Q: How can a small helical binder suit a surface that mixes aromatic rings, hydroxyl groups and basic side chains? That is the problem posed by this site on a YdhG-like domain-containing protein.

The target is: MSEKPTSIDDYLAPLAPEVRAELERIRALVTGLVPEVEESISYGMPTLSYRGRALVYFTASKKHMSFYPSSWAIEELGDRLADYPTTQHAIRFTLENPLPDDLIEDLVRAHRRDIDADRR

The starting binder, 67 residues long, is: PSEEMKRLKKIFEILFRKAWRVVSAKGLEGEQSKTYIDYLKRQMEDEPTPEQAKELIQKLIEIIKNN

The predicted pose of the binder on its target:
């Protein structure tokens, strides 16, 4: 049925436990790395914002999850994304092929650097 | 996939390309819209029902009309 979550907790609550745990891992990595992030739902997507800018989005679908660290972060780190289906803005991953902690952190650092430089 | 779903996927691809062009013309202001359009494509790839596909198409139409 149709759902319109208003918080990340509301978005995550109905997910299968293992999918919820995976997105919670990403949530915790980003908030640990960038404690200033503010949580919201934007465009129906869990959003972590930094200095008023969307730092990352992350979502679940029936068959995979997606991480949105900005087109610039994806471009910069593209050589490390070969094992993940990737568009200009999204990285697709699964429980069987998760994004490793260091890759997530480097993607976030790349986008944070651009935000801090006020290039966005 | 049904004939209806094949038609809906074709319509979606046409509108996706148009929405992408329209929001790309807006430079940095279009980047959040590009993320949303990419998210709509992710949902279209996730085996939607015909009703869900029609909703995704409508969201692309709204982006095009508002830009």
């Amino acid at each position: 049925m149709s759902e319109k979550p208003t918080s990340i907790d509301d978005y995550l609550a109905p997910l299968a436990p293992e999918v919820r745990a995976e997105l919670e891992r990403i949530r915790a990595l980003v908030t640990g790395l960038v404690p200033e992030v503010e949580e919201s739902i934007s465009y129906g997507m869990p959003t972590l914002s930094y200095r008023g800018r969307a730092l990352v989005y992350f979502t679940a679908s029936k068959k995979h999850m997606s991480f949105y660290p900005s087109s610039w972060a994806i471009e910069e780190l593209g050589d490390r994304l070969a094992d993940y289906p990737t568009t200009q803005h999204a990285i697709r991953f699964t429980l069987e092929n998760p994004l490793p902690d260091d890759l997530i952190e480097d993607l976030v650092r790349a986008h944070r650097r651009d935000i801090d430089a006020d290039r966005r | 996939p049904s004939e209806e779903m094949k038609r809906l996927k074709k319509i979606f691809e046409i509108l996706f390309r148009k929405a992408w062009r329209v929001v790309s013309a807006k430079g940095l202001e279009g980047e959040q819209s590009k993320t949303y359009i990419d998210y709509l494509k992710r949902q279209m790839e996730d085996e939607p029902t015909p009703e869900q596909a029609k909703e995704l198409i409508q969201k692309l139409i709204e982006i095009i009309k508002n830009n």

A: It has to balance shape, hydrogen bonding and charge. The structures and outcomes here are all computed, so experiments might show something different.

Q: Is a candidate with the binder mutation D46→Y worse at binding than the start?

A: Yes, it is predicted to be far worse. In a binder loop, D46 rests against target S61 and K62 and hydrogen-bonds to the backbone of K62 and K63. Tyrosine leaves no reliable bound structure, perhaps because a bulky ring cannot replace a compact carboxylate there. The start remains the running best.

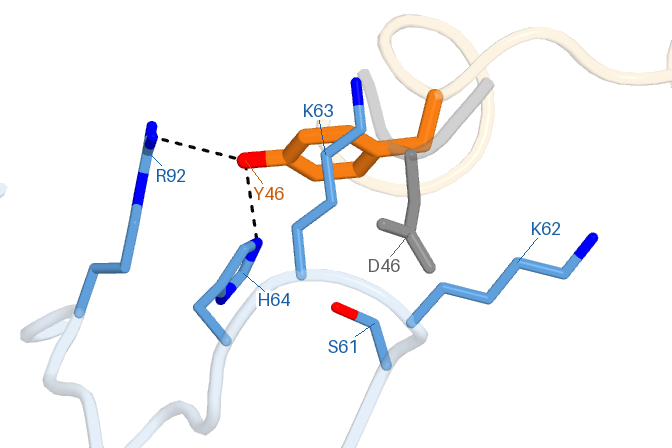
Binder D46→Y, with the old side chain gray, the new one orange, and target S61, K62, K63, H64 and R92 blue. Dashes in these pictures mark polar contacts in a single prediction; a bond that most other predictions lack is treated as absent in the text.

Q: What is the expected outcome of Q32→E?

A: Probably improved binding, and this candidate becomes the running best. Q32, on the binder's second helix, lies against target Y43. Glutamate instead meets target A54 and hydrogen-bonds to its backbone, which may anchor the helix better. Binder L28 also gains contact with target R120.

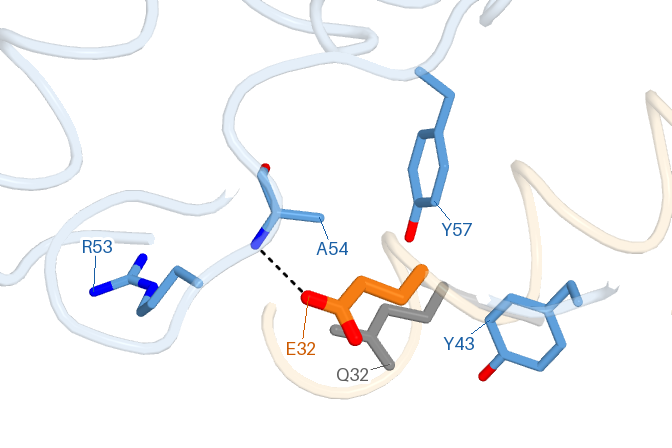
Binder Q32→E with target Y43, R53, A54 and Y57.

Q: Suppose D38→E is added. What happens to binding?

A: It is predicted to improve, so this mutation is carried forward too. D38, on the same helix, hydrogen-bonds to target T87 and touches H89. Glutamate keeps both interactions and adds hydrogen bonds to the side chain and backbone of H89, plausibly through its longer reach. Binder E31 loses its bond to the target's S71 backbone.

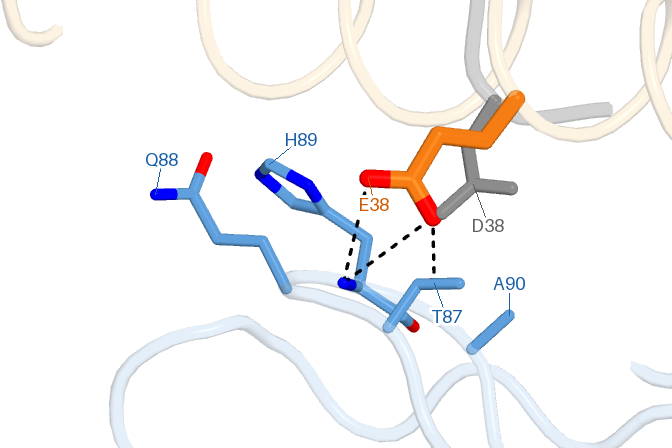
Binder D38→E with target T87, Q88, H89 and A90.

Q: How does Y39→W compare with the running best in affinity?

A: It falls short in the predictions. Either ring, projecting from the second helix, sits against M45 and T59 on the target's strands. Binder E31 regains its bond to the target's S71 backbone, but binder R42 loses one to target S66. The larger indole may disturb its neighbours.

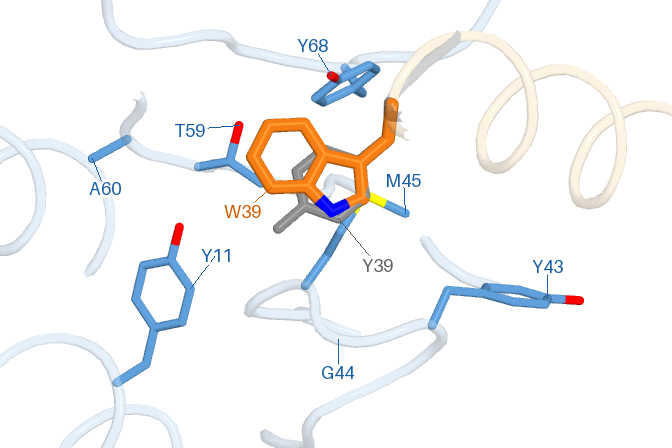
Binder Y39→W with target Y43, M45, T59 and Y68.

Q: Does Y39→F tend to improve or spoil binding?

A: It is predicted to spoil it. Phenylalanine keeps tyrosine's contacts with target M45 and T59, so these do not explain the drop. The missing hydroxyl presumably contributes something.

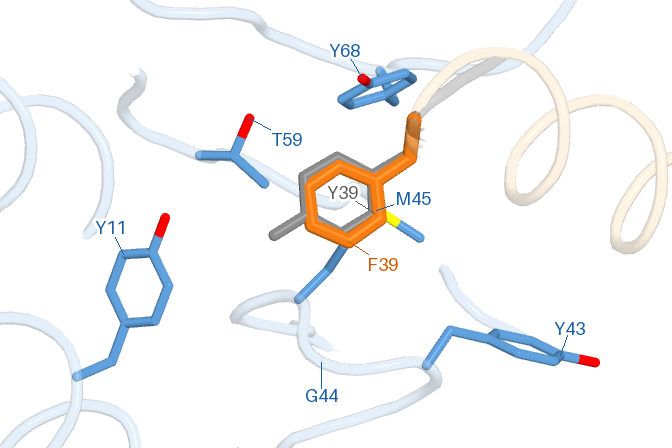
Binder Y39→F with target Y43, M45, T59 and Y68.

Q: Do Y36→F and Y39→H together cost anything?

A: Yes, a great deal of predicted binding. In the running best, these second-helix tyrosines cover target Y43, M45 and T59, whereas the candidate cannot be placed with confidence. Poorer aromatic packing is a possible cause, but neither mutation can be blamed alone.

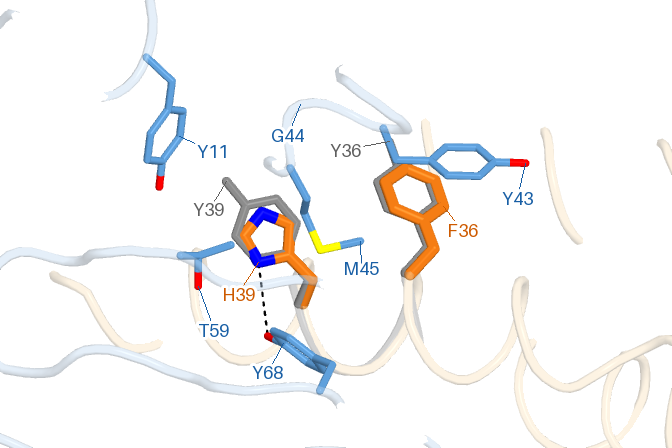
Binder Y36→F and Y39→H with target Y43, M45, T59 and Y68.

Q: Is E38→W worse at binding than the running best?

A: Yes, far worse by prediction, with no dependable bound arrangement. Binder E38 hydrogen-bonds to T87 and H89 in a target loop, and a bulky indole probably cannot stand in for its carboxylate.

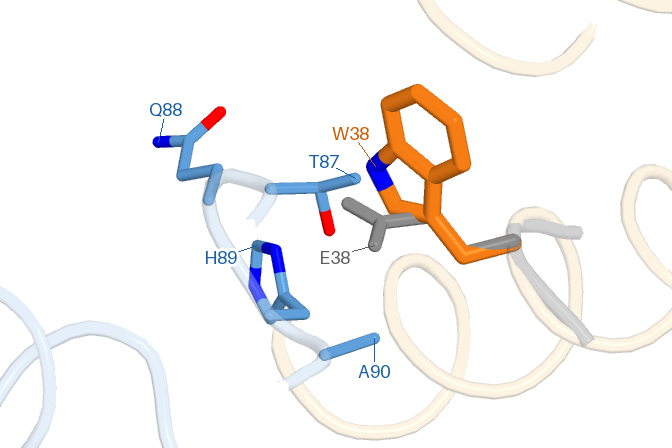
Binder E38→W with target T87, Q88, H89 and A90.

Q: What outcome is expected from D46→E?

A: Greatly diminished binding is expected. Binder D46 lies against target S61 and K62 and hydrogen-bonds with K62, including to its backbone. Glutamate bonds to target S61 and H64 but gives up K62. Since the charge is unchanged, side-chain length seems to matter in this loop.

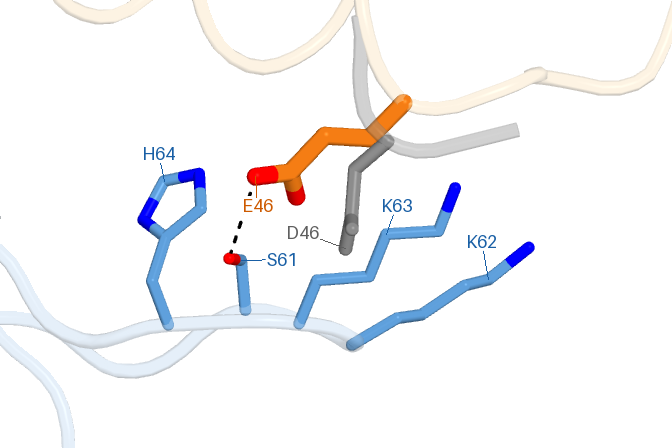
Binder D46→E with target S61, K62, K63 and H64.

Q: Suppose Y36→S is introduced. What happens?

A: Modelled binding weakens sharply. Serine still touches target Y43, as the binder's tyrosine does, but so small a side chain probably covers much less of that ring.

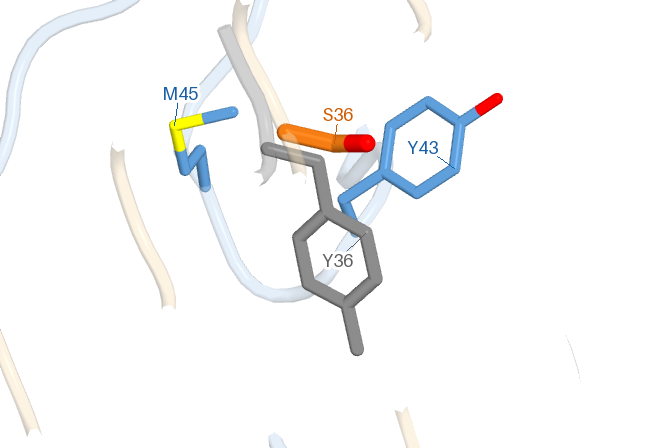
Binder Y36→S with target Y43 and M45.

Q: How does the affinity of E47→Q compare with the running best?

A: It is computed to fall far short. E47, in the binder loop, forms a salt bridge with target K63, and its backbone hydrogen-bonds to K62. Glutamine holds no lasting contact, and the bond from binder R42 to target S66 also goes. With size nearly unchanged, the lost charge is the likely cause.

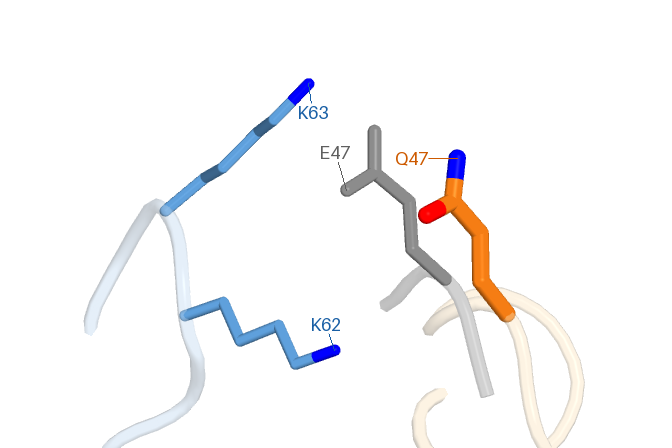
Binder E47→Q with target K62 and K63.

Q: Do K34→N and Y36→M together improve or spoil binding?

A: They spoil it, according to the predictions. Asparagine keeps lysine's contact with target H89, while methionine spreads beyond target Y43 to S42, M45 and Y57. Binder E31 also gains contacts with target S70 and S71. However, binder R42 loses its bond to target S66, and binder D46 loosens its hold on S61 and K62. Those losses may outweigh the gains, though the mutations' effects cannot be separated.

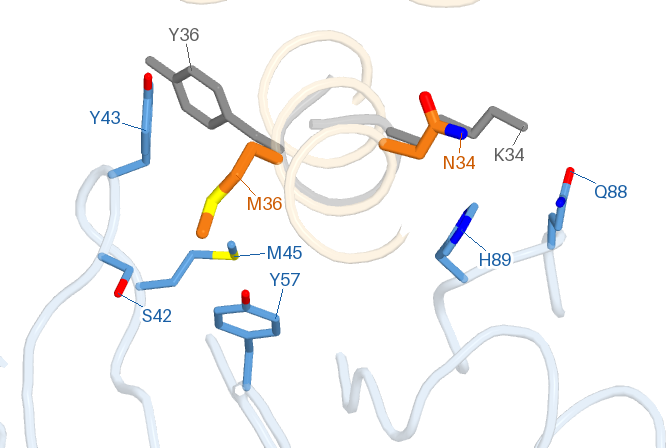
Binder K34→N and Y36→M with target S42, Y43, M45, Y57 and H89.

Q: Does E38→V cost any binding?

A: Yes, the predicted loss is large, and no trustworthy complex emerges. Valine is short and nonpolar, so it presumably forfeits glutamate's hydrogen bonds to target T87 and H89.

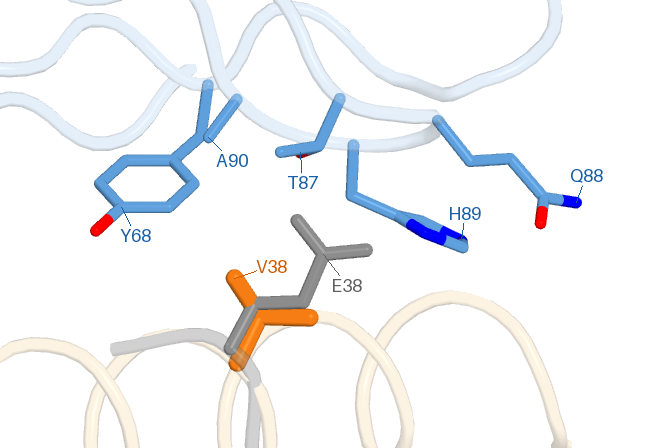
Binder E38→V with target Y68, T87, Q88 and H89.

Q: Is D46→T a weaker binder than the running best?

A: Yes, it is predicted to be much weaker, and its placement is uncertain. Threonine is small and polar, but being branched and neutral, it may not reproduce aspartate's fit against target S61 and K62.

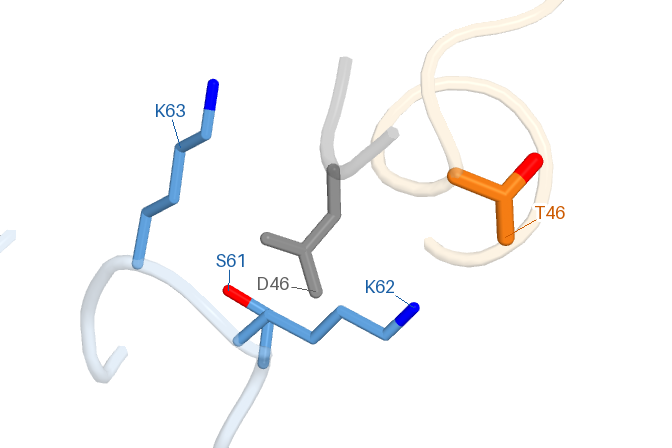
Binder D46→T with target S61, K62 and K63.

Q: What is expected of D46→Y now that the binder carries E32 and E38?

A: Greatly diminished binding is again predicted, with no settled bound structure. The helix mutations apparently cannot make up for losing aspartate's hold on target S61 and K62.

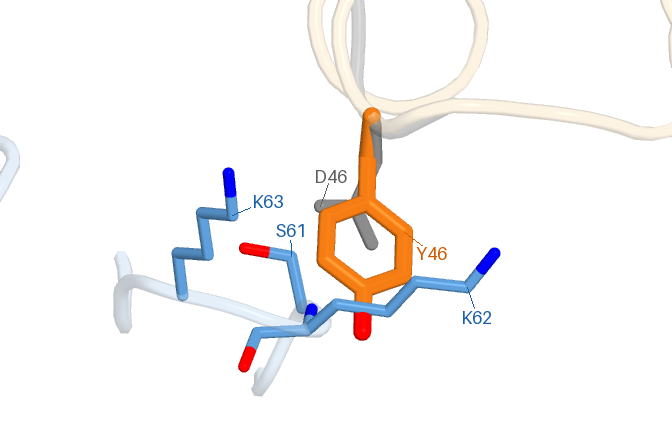
Binder D46→Y laid onto the earlier design's pose, with target S61, K62 and K63.

Q: Suppose the mutation is D46→L. What happens then?

A: Computed binding drops steeply, and the candidate has no convincing position on the target. Leucine branches like aspartate, but its side chain cannot hydrogen-bond to the target's K62 backbone, suggesting that shape alone is insufficient.

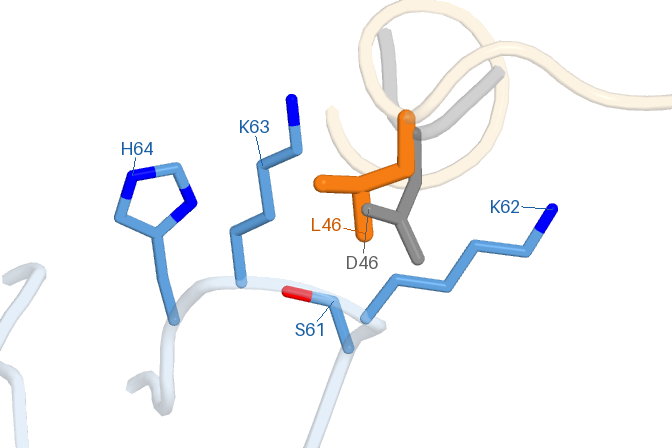
Binder D46→L laid onto the earlier design's pose, with target S61, K62, K63 and H64.

Q: How does R42→E compare with the running best?

A: It has better predicted affinity and becomes the running best. R42, on the second helix, hydrogen-bonds to target S66 but presses its positive charge against target R92. Glutamate keeps the S66 bond, touches and hydrogen-bonds to target H64, and forms a salt bridge with R92. Exchanging repulsion for attraction probably helps.

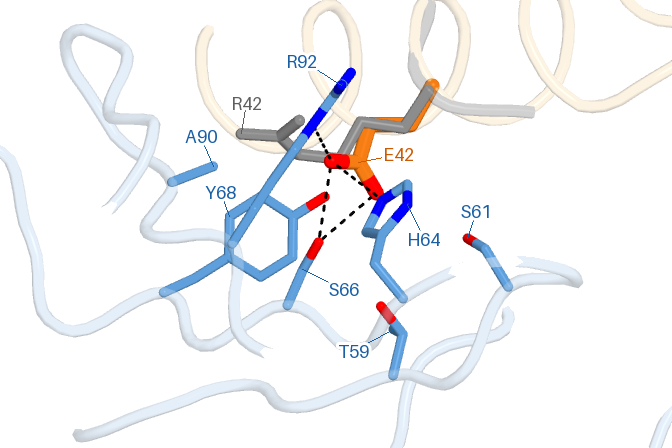
Binder R42→E with target S61, H64, S66, Y68 and R92.

Q: Is there a binding cost to S33→E together with K34→L?

A: No, predicted binding improves, and both second-helix mutations are kept. S33 has no stable target contact, and glutamate only grazes target Y43. Leucine rests on target H89, as lysine does. Binder E31 gains contact with target W72 and a bond to the S71 backbone, and binder E32 settles against target A54, while binder W20 leaves target Q88. The helix may sit better, but neither mutation can take the credit alone.

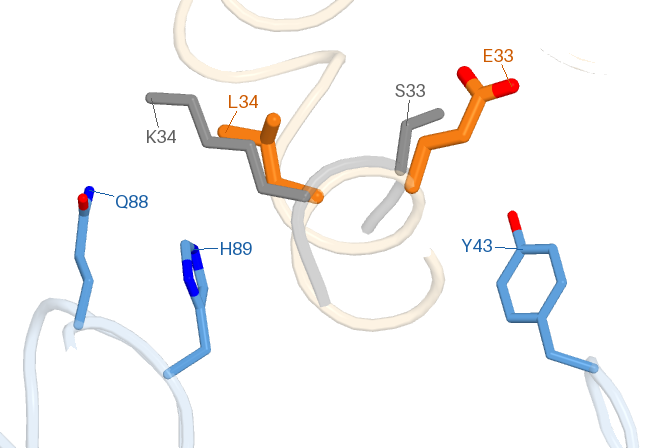
Binder S33→E and K34→L with target Y43, Q88 and H89.

Q: Which candidate is best overall?

A: The one carrying Q32→E, S33→E, K34→L, D38→E and R42→E, which is predicted to bind far better than the start.

Its sequence is: PSEEMKRLKKIFEILFRKAWRVVSAKGLEGEEELTYIEYLKEQMEDEPTPEQAKELIQKLIEIIKNN

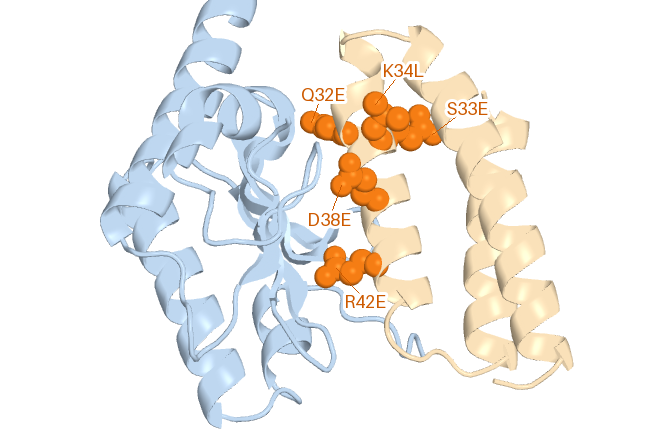
The whole final complex, with the target pale blue, the binder pale orange and side chains that differ from the start as orange spheres.

Q: What does this target want from a binder?

A: The predictions favor a helix bearing well-placed glutamates. Binder E31 bonds to target S71 and H89, E32 to the A54 backbone, and E38 to T87 and H89. In the final complex, binder E42 bonds to target S61, H64, S66 and Y68, while binder E45 supplies the salt bridge to R92.

They also favor tyrosines at binder positions 36 and 39, which with T35 cover target Y43, M45, Y57, T59 and Y68. Binder W20 and L34 lie against target H89, and L28 against W72. The binder loop does best with aspartate at 46, beside target K62, and glutamate at 47, paired with K63.

The predictions argue against arginine at 42, nonpolar side chains at 38, replacing either tyrosine, or neutralizing 47. Charge alone is not enough, since lengthening aspartate to glutamate helps modelled binding at 38 and greatly harms it at 46.